The target is a ferredoxin from the Bacteroidota/Chlorobiota group.

Target sequence: MALMITEECINCGACEPECPNTAIYEGGKNWTLFGETYAPLHDSLYYIVPDKCTECVGFHEEPQCAAVCPVDCCVADPNFPETQEELLAKKDSLEADKK

Starting antibody Fv, numbered sequentially along each chain: VH: EVKLEESGGGLVQPGGSMKLSCAASGFTFSDRFMDWVRQSPEKGLEWVAEIKTKVSNYATNYAESVKGRFTISRDDSRSVVYLQMNNLKPEDTGIYYCTGLKLLYWGQGTTLTVSS VL: DIVLTQSPASLAVSLGQRATISCRASESLFSSRVNWLNWFQQKAGQPPKFLIYAASHLKSGVPARFSGSGSGTDFSLIIHPVEEDDTAVYFCQQRRGKLYTFGGGTKLEIK

Predicted structure:
């Protein structure tokens, strides 16, 4: 399960550099994965790309975006939870993209 | 409407124990960090404890003055946060506020008095 | 612990004038693109109310006559024009680290 950014976001940008997978983007900016470019997931607020978010598993003890957010707007996406094994596999897949 | 309602305060002798509760409504409680902050005339506002969410492994942080004596916990199914206070000292006297979303929302407070 | 020192301890300001409340941190509050300094208002008999995030961002519903400025170690809360409803104690609060601390408060009265 990825994290998501809620409407409390104040667009401060503090969370973006804290993401180990570069999963956080400024509103209106396209995002990329495996050499492909995709439309922004939000027009005006920072957003988290689910396919790039590992909940920081394999990097930190807890999600760094939630820890740093001044307004507590980085929360768990309520859809399907991912297991630690699934998140570690996602981490390995994303590291292959860096090549 | 966000609503935070503390309970459990009162008079207790030094060395005693007390457990505070805070019932929360009006937001998705399980997604949000919760804190306790206390206020006294002598020390002003003093942050006491933080409890994070499930995705953050329910990690906790404590002010140095209460570490080892106080335990913050939460029950996401009931939307309640707790503060277990042991080995209470006169300097723990004050109004205890339940807060949410990194101190964005505050309850009305419950008063703890530690006196012989 | 980061110590926050507010000045003055109290001030009286004429209706319609400018009030300036200072908060000085014992170390820089700038990290990760943010100055980690918040402002709160506390009226008599009430809990504190959140006014300003991250030094200068007004909470939704806070009147535009409130503003925050400063960076690093020196911060100000500015109220202009001051209205009768602004009688309160004002606190700065930092959250750059794990341990949150508050200033000692500044009492504002309208004369």
């Amino acid at each position: 399960m990825a994290l998501m950014i809620t409407e409390e976001c104040i667009n401060c940008g503090a969370c973006e550099p804290e993401c180990p997978n570069t999963a956080i983007y400024e509103g209106g900016k396209n995002w990329t994965l495996f050499g492909e470019t995709y439309a922004p997931l939000h027009d005006s607020l920072y957003y988290i790309v689910p396919d790039k978010c590992t909940e920081c598993v394999g990097f930190h003890e807890e999600p760094q975006c939630a820890a740093v957010c001044p307004v507590d707007c980085c929360v768990a996406d309520p859809n399907f939870p991912e297991t630690q094994e699934e998140l570690l596999a996602k981490k390995d897949s994303l590291e292959a993209d860096k090549k | 409407e966000v609503k935070l309602e503390e309970s459990g305060g009162g008079l207790v002798q030094p060395g005693g124990s007390m457990k505070l509760s805070c019932a929360a409504s009006g937001f998705t409680f399980s997604d949000r960090f919760m804190d306790w902050v206390r206020q006294s005339p002598e020390k002003g506002l003093e942050w006491v404890a933080e409890i994070k969410t499930k995705v953050s492994n329910y990690a906790t942080n404590y002010a140095e003055s209460v570490k080892g004596r106080f335990t913050i916990s939460r029950d996401d199914s009931r939307s309640v946060v707790y503060l277990q206070m042991n080995n209470l000292k006169p300097e723990d006297t004050g109004i205890y506020y339940c807060t949410g979303l990194k101190l964005l929302y505050w309850g009305q407070g419950t008063t703890l008095t530690v006196s012989s | 612990d980061i110590v926050l020192t507010q000045s003055p301890a109290s001030l009286a300001v004429s209706l319609g004038q400018r009030a300036t409340i200072s908060c000085r941190a014992s170390e820089s509050l700038f990290s990760s693109r943010v100055n980690w300094l918040n402002w709160f208002q506390q009226k008599a008999g009430q809990p504190p109310k959140f006014l300003i995030y991250a030094a200068s961002h007004l909470k939704s519903g806070v009147p535009a006559r409130f503003s925050g400025s400063g960076s690093g170690t020196d911060f100000s809360l500015i109220i202009h024009p001051v209205e009768e409803d602004d009688t309160a104690v004002y606190f700065c609060q930092q959250r750059r680290g794990k341990l949150y601390t508050f200033g000692g408060g500044t009492k504002l009265e309208i004369k």

All structures and effects described here come from computer prediction rather than measurement.

## Mutant 1

Problem: What does heavy-chain L101R, in CDR-H3, do to the starting design?

Solution: Predicted affinity increases. The leucine touches only target Asp72, whereas arginine also reaches target Glu8 and Val71 and hydrogen-bonds to the Val71 backbone. Heavy-chain Leu104 now meets that valine too. A long, positive side chain probably suits this acidic patch. This mutant becomes the working design.

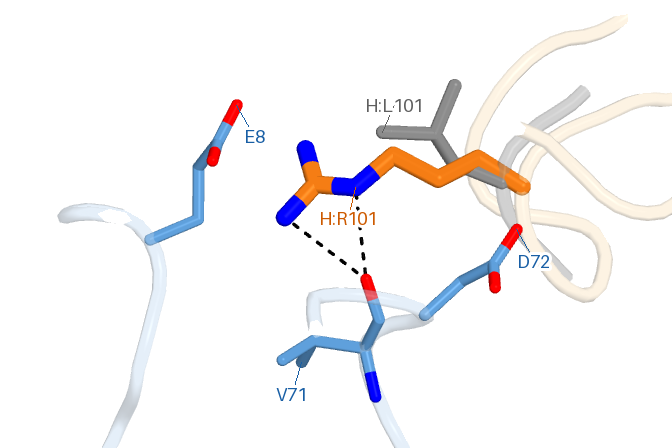
Heavy-chain L101R with target Glu8, Val71 and Asp72 (old side chain gray, new orange, target blue). Throughout, dashed lines are the polar contacts of just the one model drawn; a bond that most other predictions lack is treated as absent in the text.

## Mutant 2

Problem: How do heavy-chain V55R and A59S fare with light-chain H57R?

Solution: The mutant ranks lower and is dropped. Heavy-chain Arg55 turns a packing contact with target Glu55 into a salt bridge, and light-chain Arg57 hydrogen-bonds to the target's Ile10 backbone. Heavy-chain position 59 stays uninvolved, while light-chain Arg33 loses its bond to target Gly13. Extra polar contacts do not guarantee a gain.

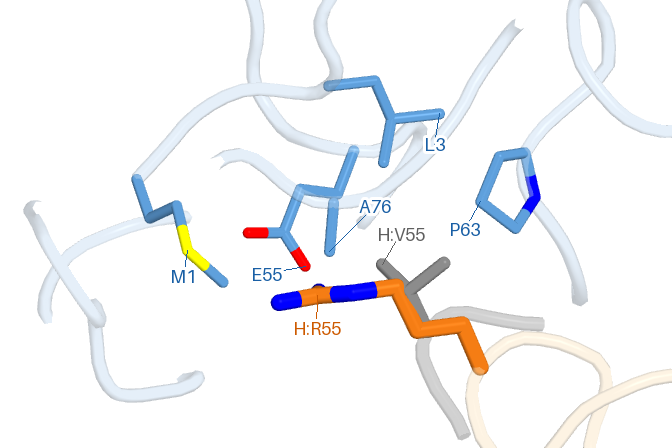
Heavy-chain V55R with target Glu55, Pro63 and Ala76.

## Mutant 3

Problem: What follows from heavy-chain N57F, in CDR-H2?

Solution: Predicted affinity holds steady, so the working design stays. A hydrogen bond to the target's Glu61 backbone gives way to ring packing on the same residue, apparently an even trade.

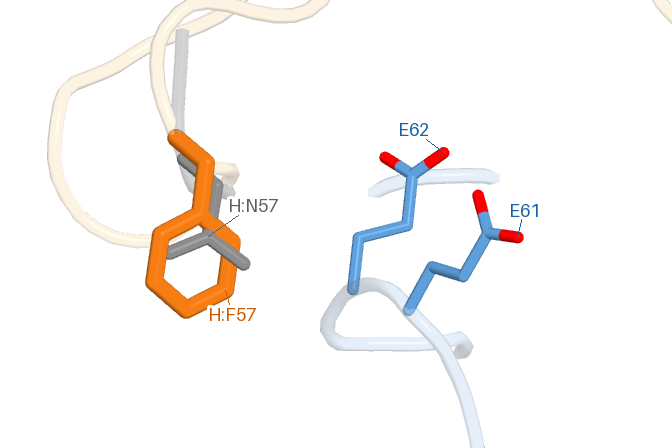
Heavy-chain N57F with target Glu61 and Glu62.

## Mutant 4

Problem: What about the neighboring heavy-chain S56N?

Solution: The predicted effect is negative, and serine is kept. It only skims the target, while asparagine hydrogen-bonds to target Glu62 and the Pro63 backbone. These added contacts do not explain the decline.

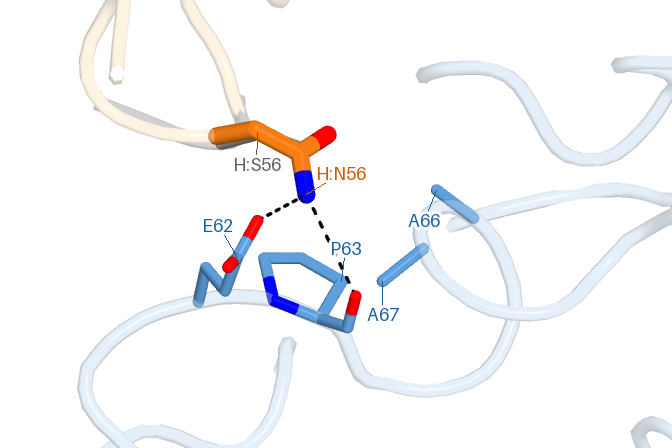
Heavy-chain S56N with target Glu62, Pro63 and Ala66.

## Mutant 5

Problem: What happens with heavy-chain R32M, V55M and K102Y together?

Solution: Predicted affinity decreases sharply, and the mutant, which cannot be placed reliably on the target, is discarded. Heavy-chain Arg32 normally forms a salt bridge with target Glu8, and heavy-chain Lys102 bonds to the backbone of target Ala66, Ala67 and Cys69. Removing both charges is a plausible cause, though no replacement is isolated.

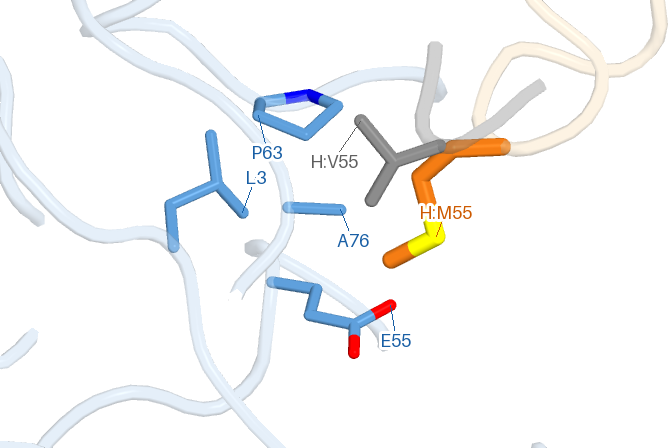
Heavy-chain V55M, overlaid on the working design's pose, with target Leu3, Glu55, Pro63 and Ala76.

## Mutant 6

Problem: How does heavy-chain R101V compare?

Solution: It ranks lower, so arginine remains. Valine touches only target Asp72, giving up Glu8 and the Val71 backbone bond. It probably lacks the reach, and its side chain cannot donate a hydrogen bond.

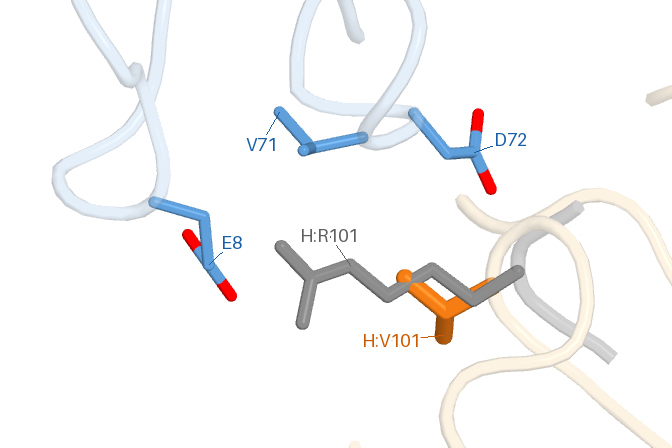
Heavy-chain R101V with target Glu8, Val71 and Asp72.

## Mutant 7

Problem: What comes of heavy-chain R101G with light-chain W36M and R95N?

Solution: The predicted effect is strongly negative, and none is adopted. Heavy-chain Gly101 hardly meets the target. Light-chain Met36 only grazes target Val68, and light-chain Asn95 loses the arginine's bonds to the target's Ala67 and Val68 backbone. With all these sites thinned at once, the blame cannot be apportioned.

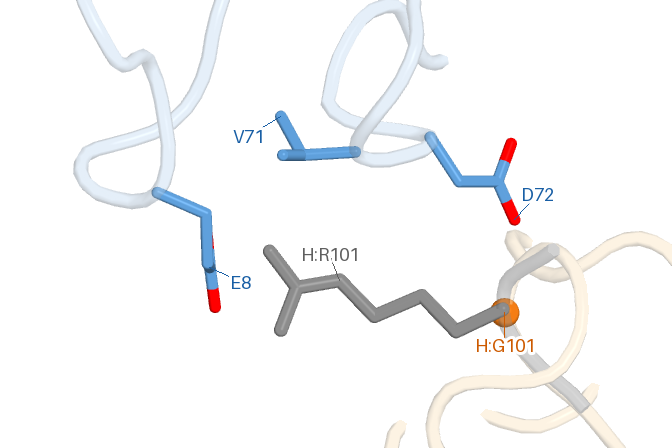
Heavy-chain R101G with target Glu8, Val71 and Asp72.

## Mutant 8

Problem: How do light-chain V34I, H57D and R95F act together?

Solution: The ranking is essentially unchanged, as the working design therefore is. Light-chain Ile34 adds contact with target Pro70, light-chain Asp57 loosens from target Ile10, and light-chain Phe95 makes no lasting contact. Gains and losses may cancel.

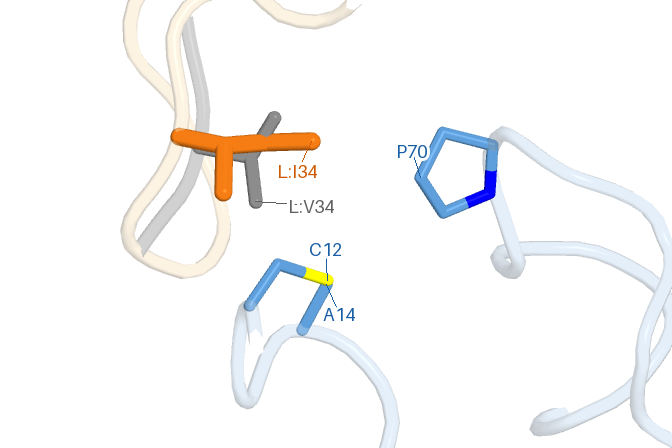
Light-chain V34I with target Cys12, Ala14 and Pro70.

## Mutant 9

Problem: What does light-chain R95H, in CDR-L3, do alone?

Solution: The mutant ranks far lower, with an uncertain binding arrangement, and is set aside. Histidine may be unable to replace arginine's bonds to the target's Ala67 and Val68 backbone. Yet mutant 8 loses them without harm, so that explanation is incomplete.

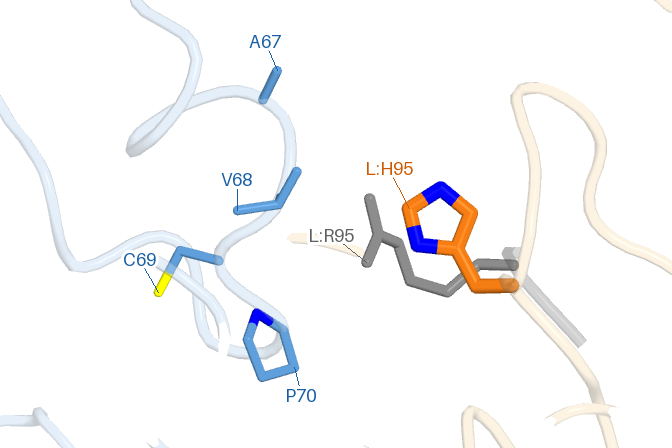
Light-chain R95H with target Ala67, Val68 and Pro70.

## Mutant 10

Problem: What is the effect of heavy-chain R32I, in CDR-H1?

Solution: Predicted affinity decreases steeply, and no dependable complex emerges. Isoleucine can supply neither the salt bridge to target Glu8 nor the side-chain bond to the Asp72 backbone. These probably anchor the loop, and arginine stays.

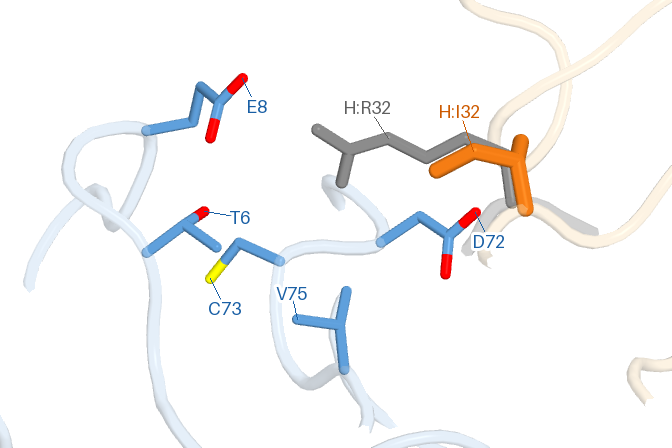
Heavy-chain R32I, overlaid on the working design's pose, with target Glu8, Asp72 and Val75.

## Mutant 11

Problem: How does heavy-chain R101H fare?

Solution: It ranks far lower, its placement is doubtful, and it is not kept. Histidine is shorter than arginine and mostly neutral, so it is probably ill suited to spanning target Glu8, Val71 and Asp72.

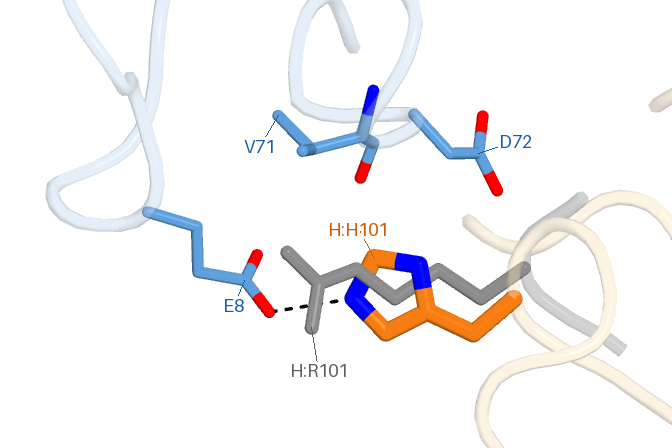
Heavy-chain R101H with target Glu8, Val71 and Asp72.

## Mutant 12

Problem: What results from heavy-chain R32K and S56R with light-chain R33K?

Solution: The predicted effect is severely negative, leaving no trustworthy structure, and the working design stands. Heavy-chain Arg32 and light-chain Arg33 each pair a salt bridge (to target Glu8 and Glu16, respectively) with a backbone bond. Lysine keeps the charge but may miss that geometry. Alternatively, heavy-chain Arg56 may be too bulky.

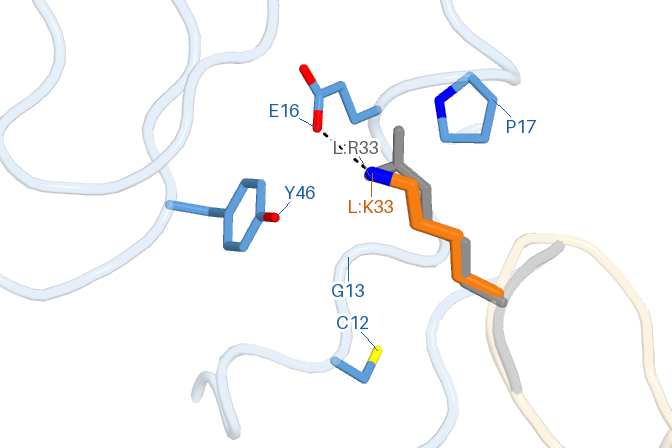
Light-chain R33K with target Gly13, Glu16 and Pro17.

## Mutant 13

Problem: What happens with light-chain R95V?

Solution: Predicted affinity decreases greatly, the docking is unresolved, and arginine is retained. Valine's side chain cannot bond to the target backbone, but neither can the phenylalanine of mutant 8, so the contacts leave the cause open.

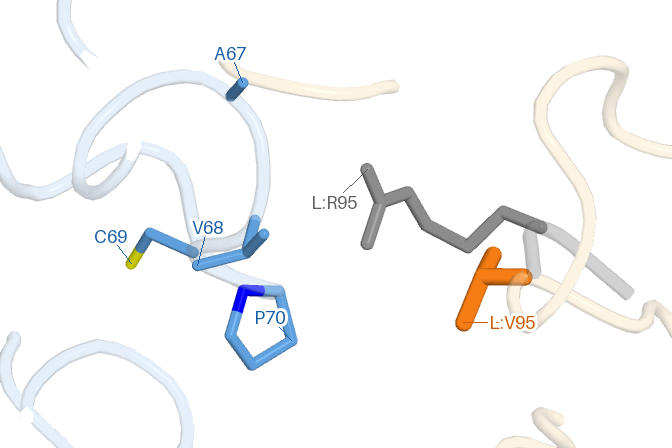
Light-chain R95V, overlaid on the working design's pose, with target Ala67, Val68 and Pro70.

## Mutant 14

Problem: What does light-chain W36M, in CDR-L1, do by itself?

Solution: The predicted effect is positive, making this the working design. Tryptophan rests against target Ala14, Val68 and Pro70, while methionine merely brushes Ala14 and Val68. Light-chain Ser32 gains packing on target Glu18, and light-chain Arg33 loses its bond to target Gly13. The contacts do not clearly explain the gain; perhaps less bulk lets the loop settle. Mutant 7's decline thus probably involves its other replacements.

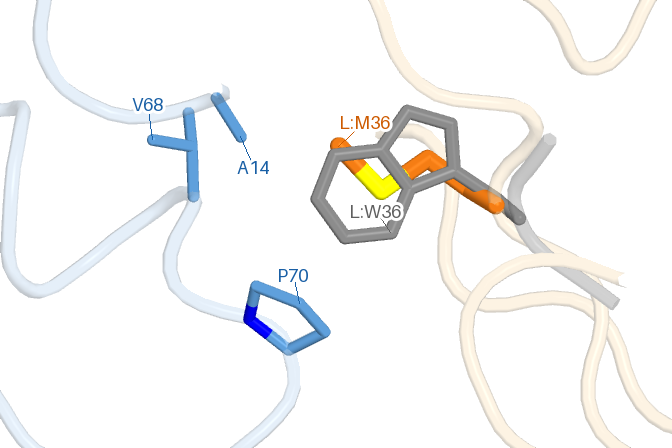
Light-chain W36M with target Ala14, Val68 and Pro70.

## Mutant 15

Problem: How do heavy-chain K52R and V55I combine with light-chain V34I?

Solution: The mutant ranks higher, and all three join the working design. Heavy-chain Arg52 preserves the salt bridge with target Glu62, heavy-chain Ile55 extends to target Met1, and light-chain Ile34 reaches target Pro70. Light-chain Arg33 also regains its bond to target Gly13. Slightly larger side chains of the same character may fill the interface better, though none earns individual credit.

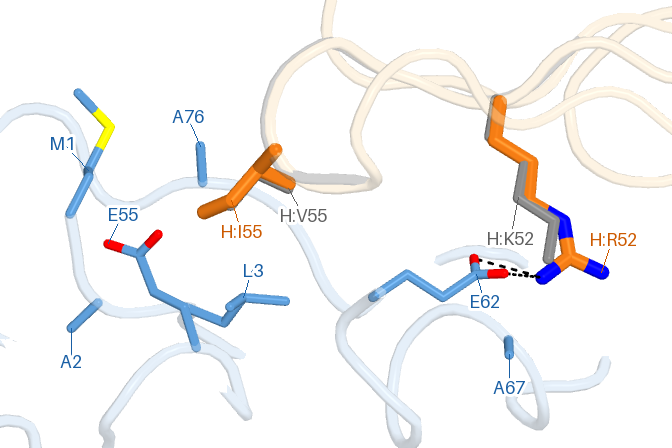
Heavy-chain V55I and K52R with target Met1, Leu3, Glu55, Glu62 and Ala76.

## Mutant 16

Problem: What does light-chain H57D, in CDR-L2, do alone?

Solution: The predicted effect is neutral, and histidine stays. Aspartate all but lets go of target Ile10, suggesting that this contact contributes little.

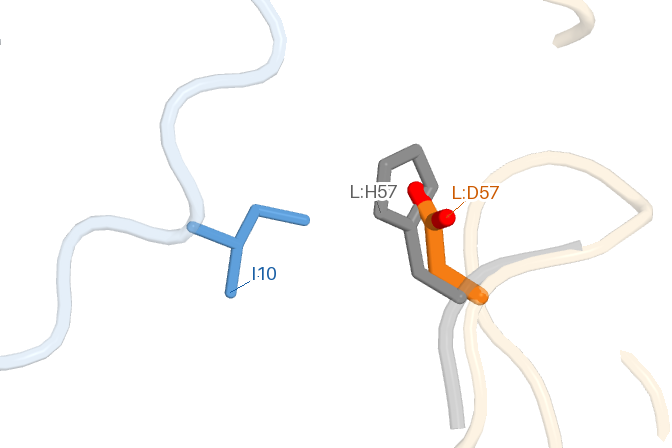
Light-chain H57D with target Ile10.

## Mutant 17

Problem: What follows from heavy-chain F33G, N57D and A59S?

Solution: This mutant ranks much lower and is rejected. Heavy-chain Gly33 keeps the backbone bond to target Asp72 but loses the ring's packing on target Ala66, Ala67 and Asp72. Heavy-chain Asp57 loses the bond to target Glu61, whose like charge may repel it. Heavy-chain Ser59 remains marginal. Either loss could contribute.

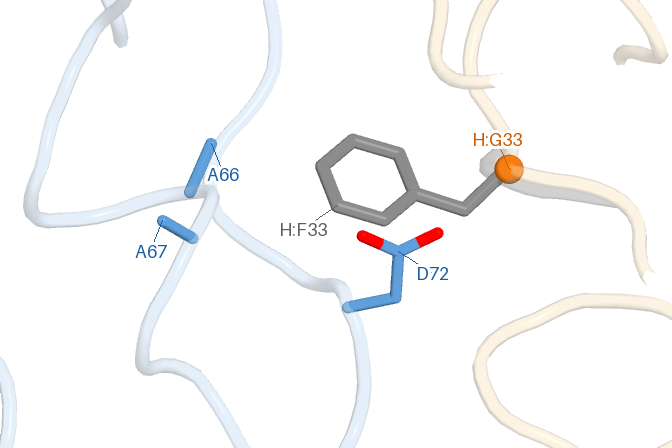
Heavy-chain F33G with target Ala66, Ala67 and Asp72.

## Mutant 18

Problem: What is the effect of light-chain L99T, in CDR-L3?

Solution: Predicted affinity is about level, and leucine stays. Neither side chain makes sustained contact with the target, which likely explains the indifference.

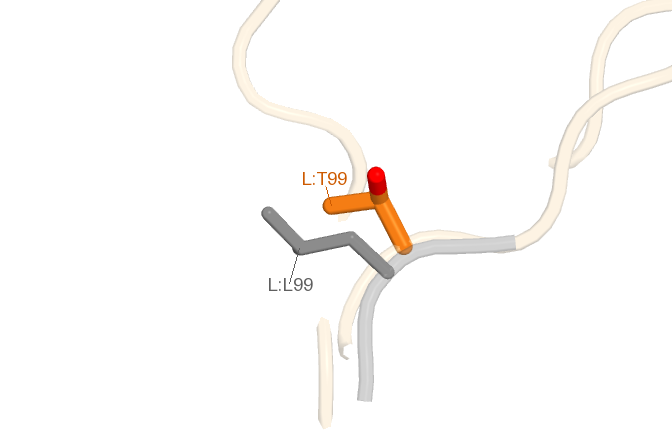
Light-chain L99T, with no target residue near enough to draw.

## What the target wants

The best design is mutant 15, carrying heavy-chain K52R, V55I and L101R and light-chain V34I and W36M. It ranks far higher than the start, with a confidently predicted interface.

Final sequence: VH: EVKLEESGGGLVQPGGSMKLSCAASGFTFSDRFMDWVRQSPEKGLEWVAEIRTKISNYATNYAESVKGRFTISRDDSRSVVYLQMNNLKPEDTGIYYCTGRKLLYWGQGTTLTVSS VL: DIVLTQSPASLAVSLGQRATISCRASESLFSSRINMLNWFQQKAGQPPKFLIYAASHLKSGVPARFSGSGSGTDFSLIIHPVEEDDTAVYFCQQRRGKLYTFGGGTKLEIK

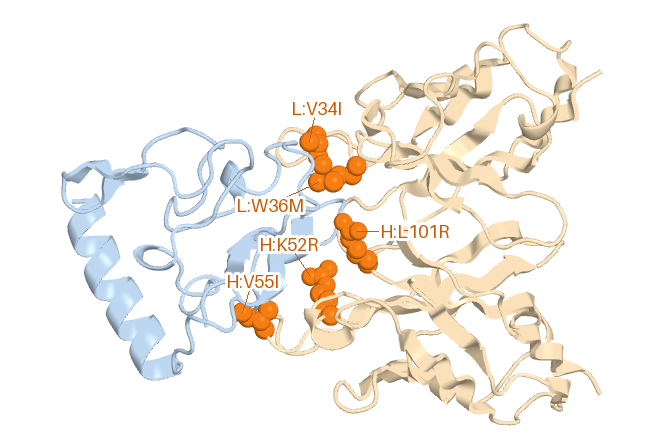
The final complex, with the target pale blue, the binder pale orange and the changed side chains as orange spheres.

The predictions favor long, positive side chains that meet the target's acids and exposed backbone. Arginine at heavy-chain 32 and 101, around target Glu8 and Asp72, has the clearest support. Heavy-chain Arg52 and light-chain Arg33 pair with target Glu62 and Glu16, and heavy-chain Lys102 bonds to the backbone of target Ala66, Ala67 and Cys69, though none is tested alone. Light-chain Arg95 is worth keeping despite making no steady contact in the final model.

For packing, the predictions favor methionine over tryptophan at light-chain 36 and, on evidence from combined replacements, phenylalanine at heavy-chain 33 and isoleucine at heavy-chain 55 and light-chain 34. Both chains' position 57 and light-chain 99 show some tolerance.

They disfavor shorter or uncharged residues at heavy-chain 32 and 101, histidine or valine at light-chain 95, and asparagine at heavy-chain 56. Mutants that add positive charge elsewhere can still rank lower, so placement seems to matter more than charge alone.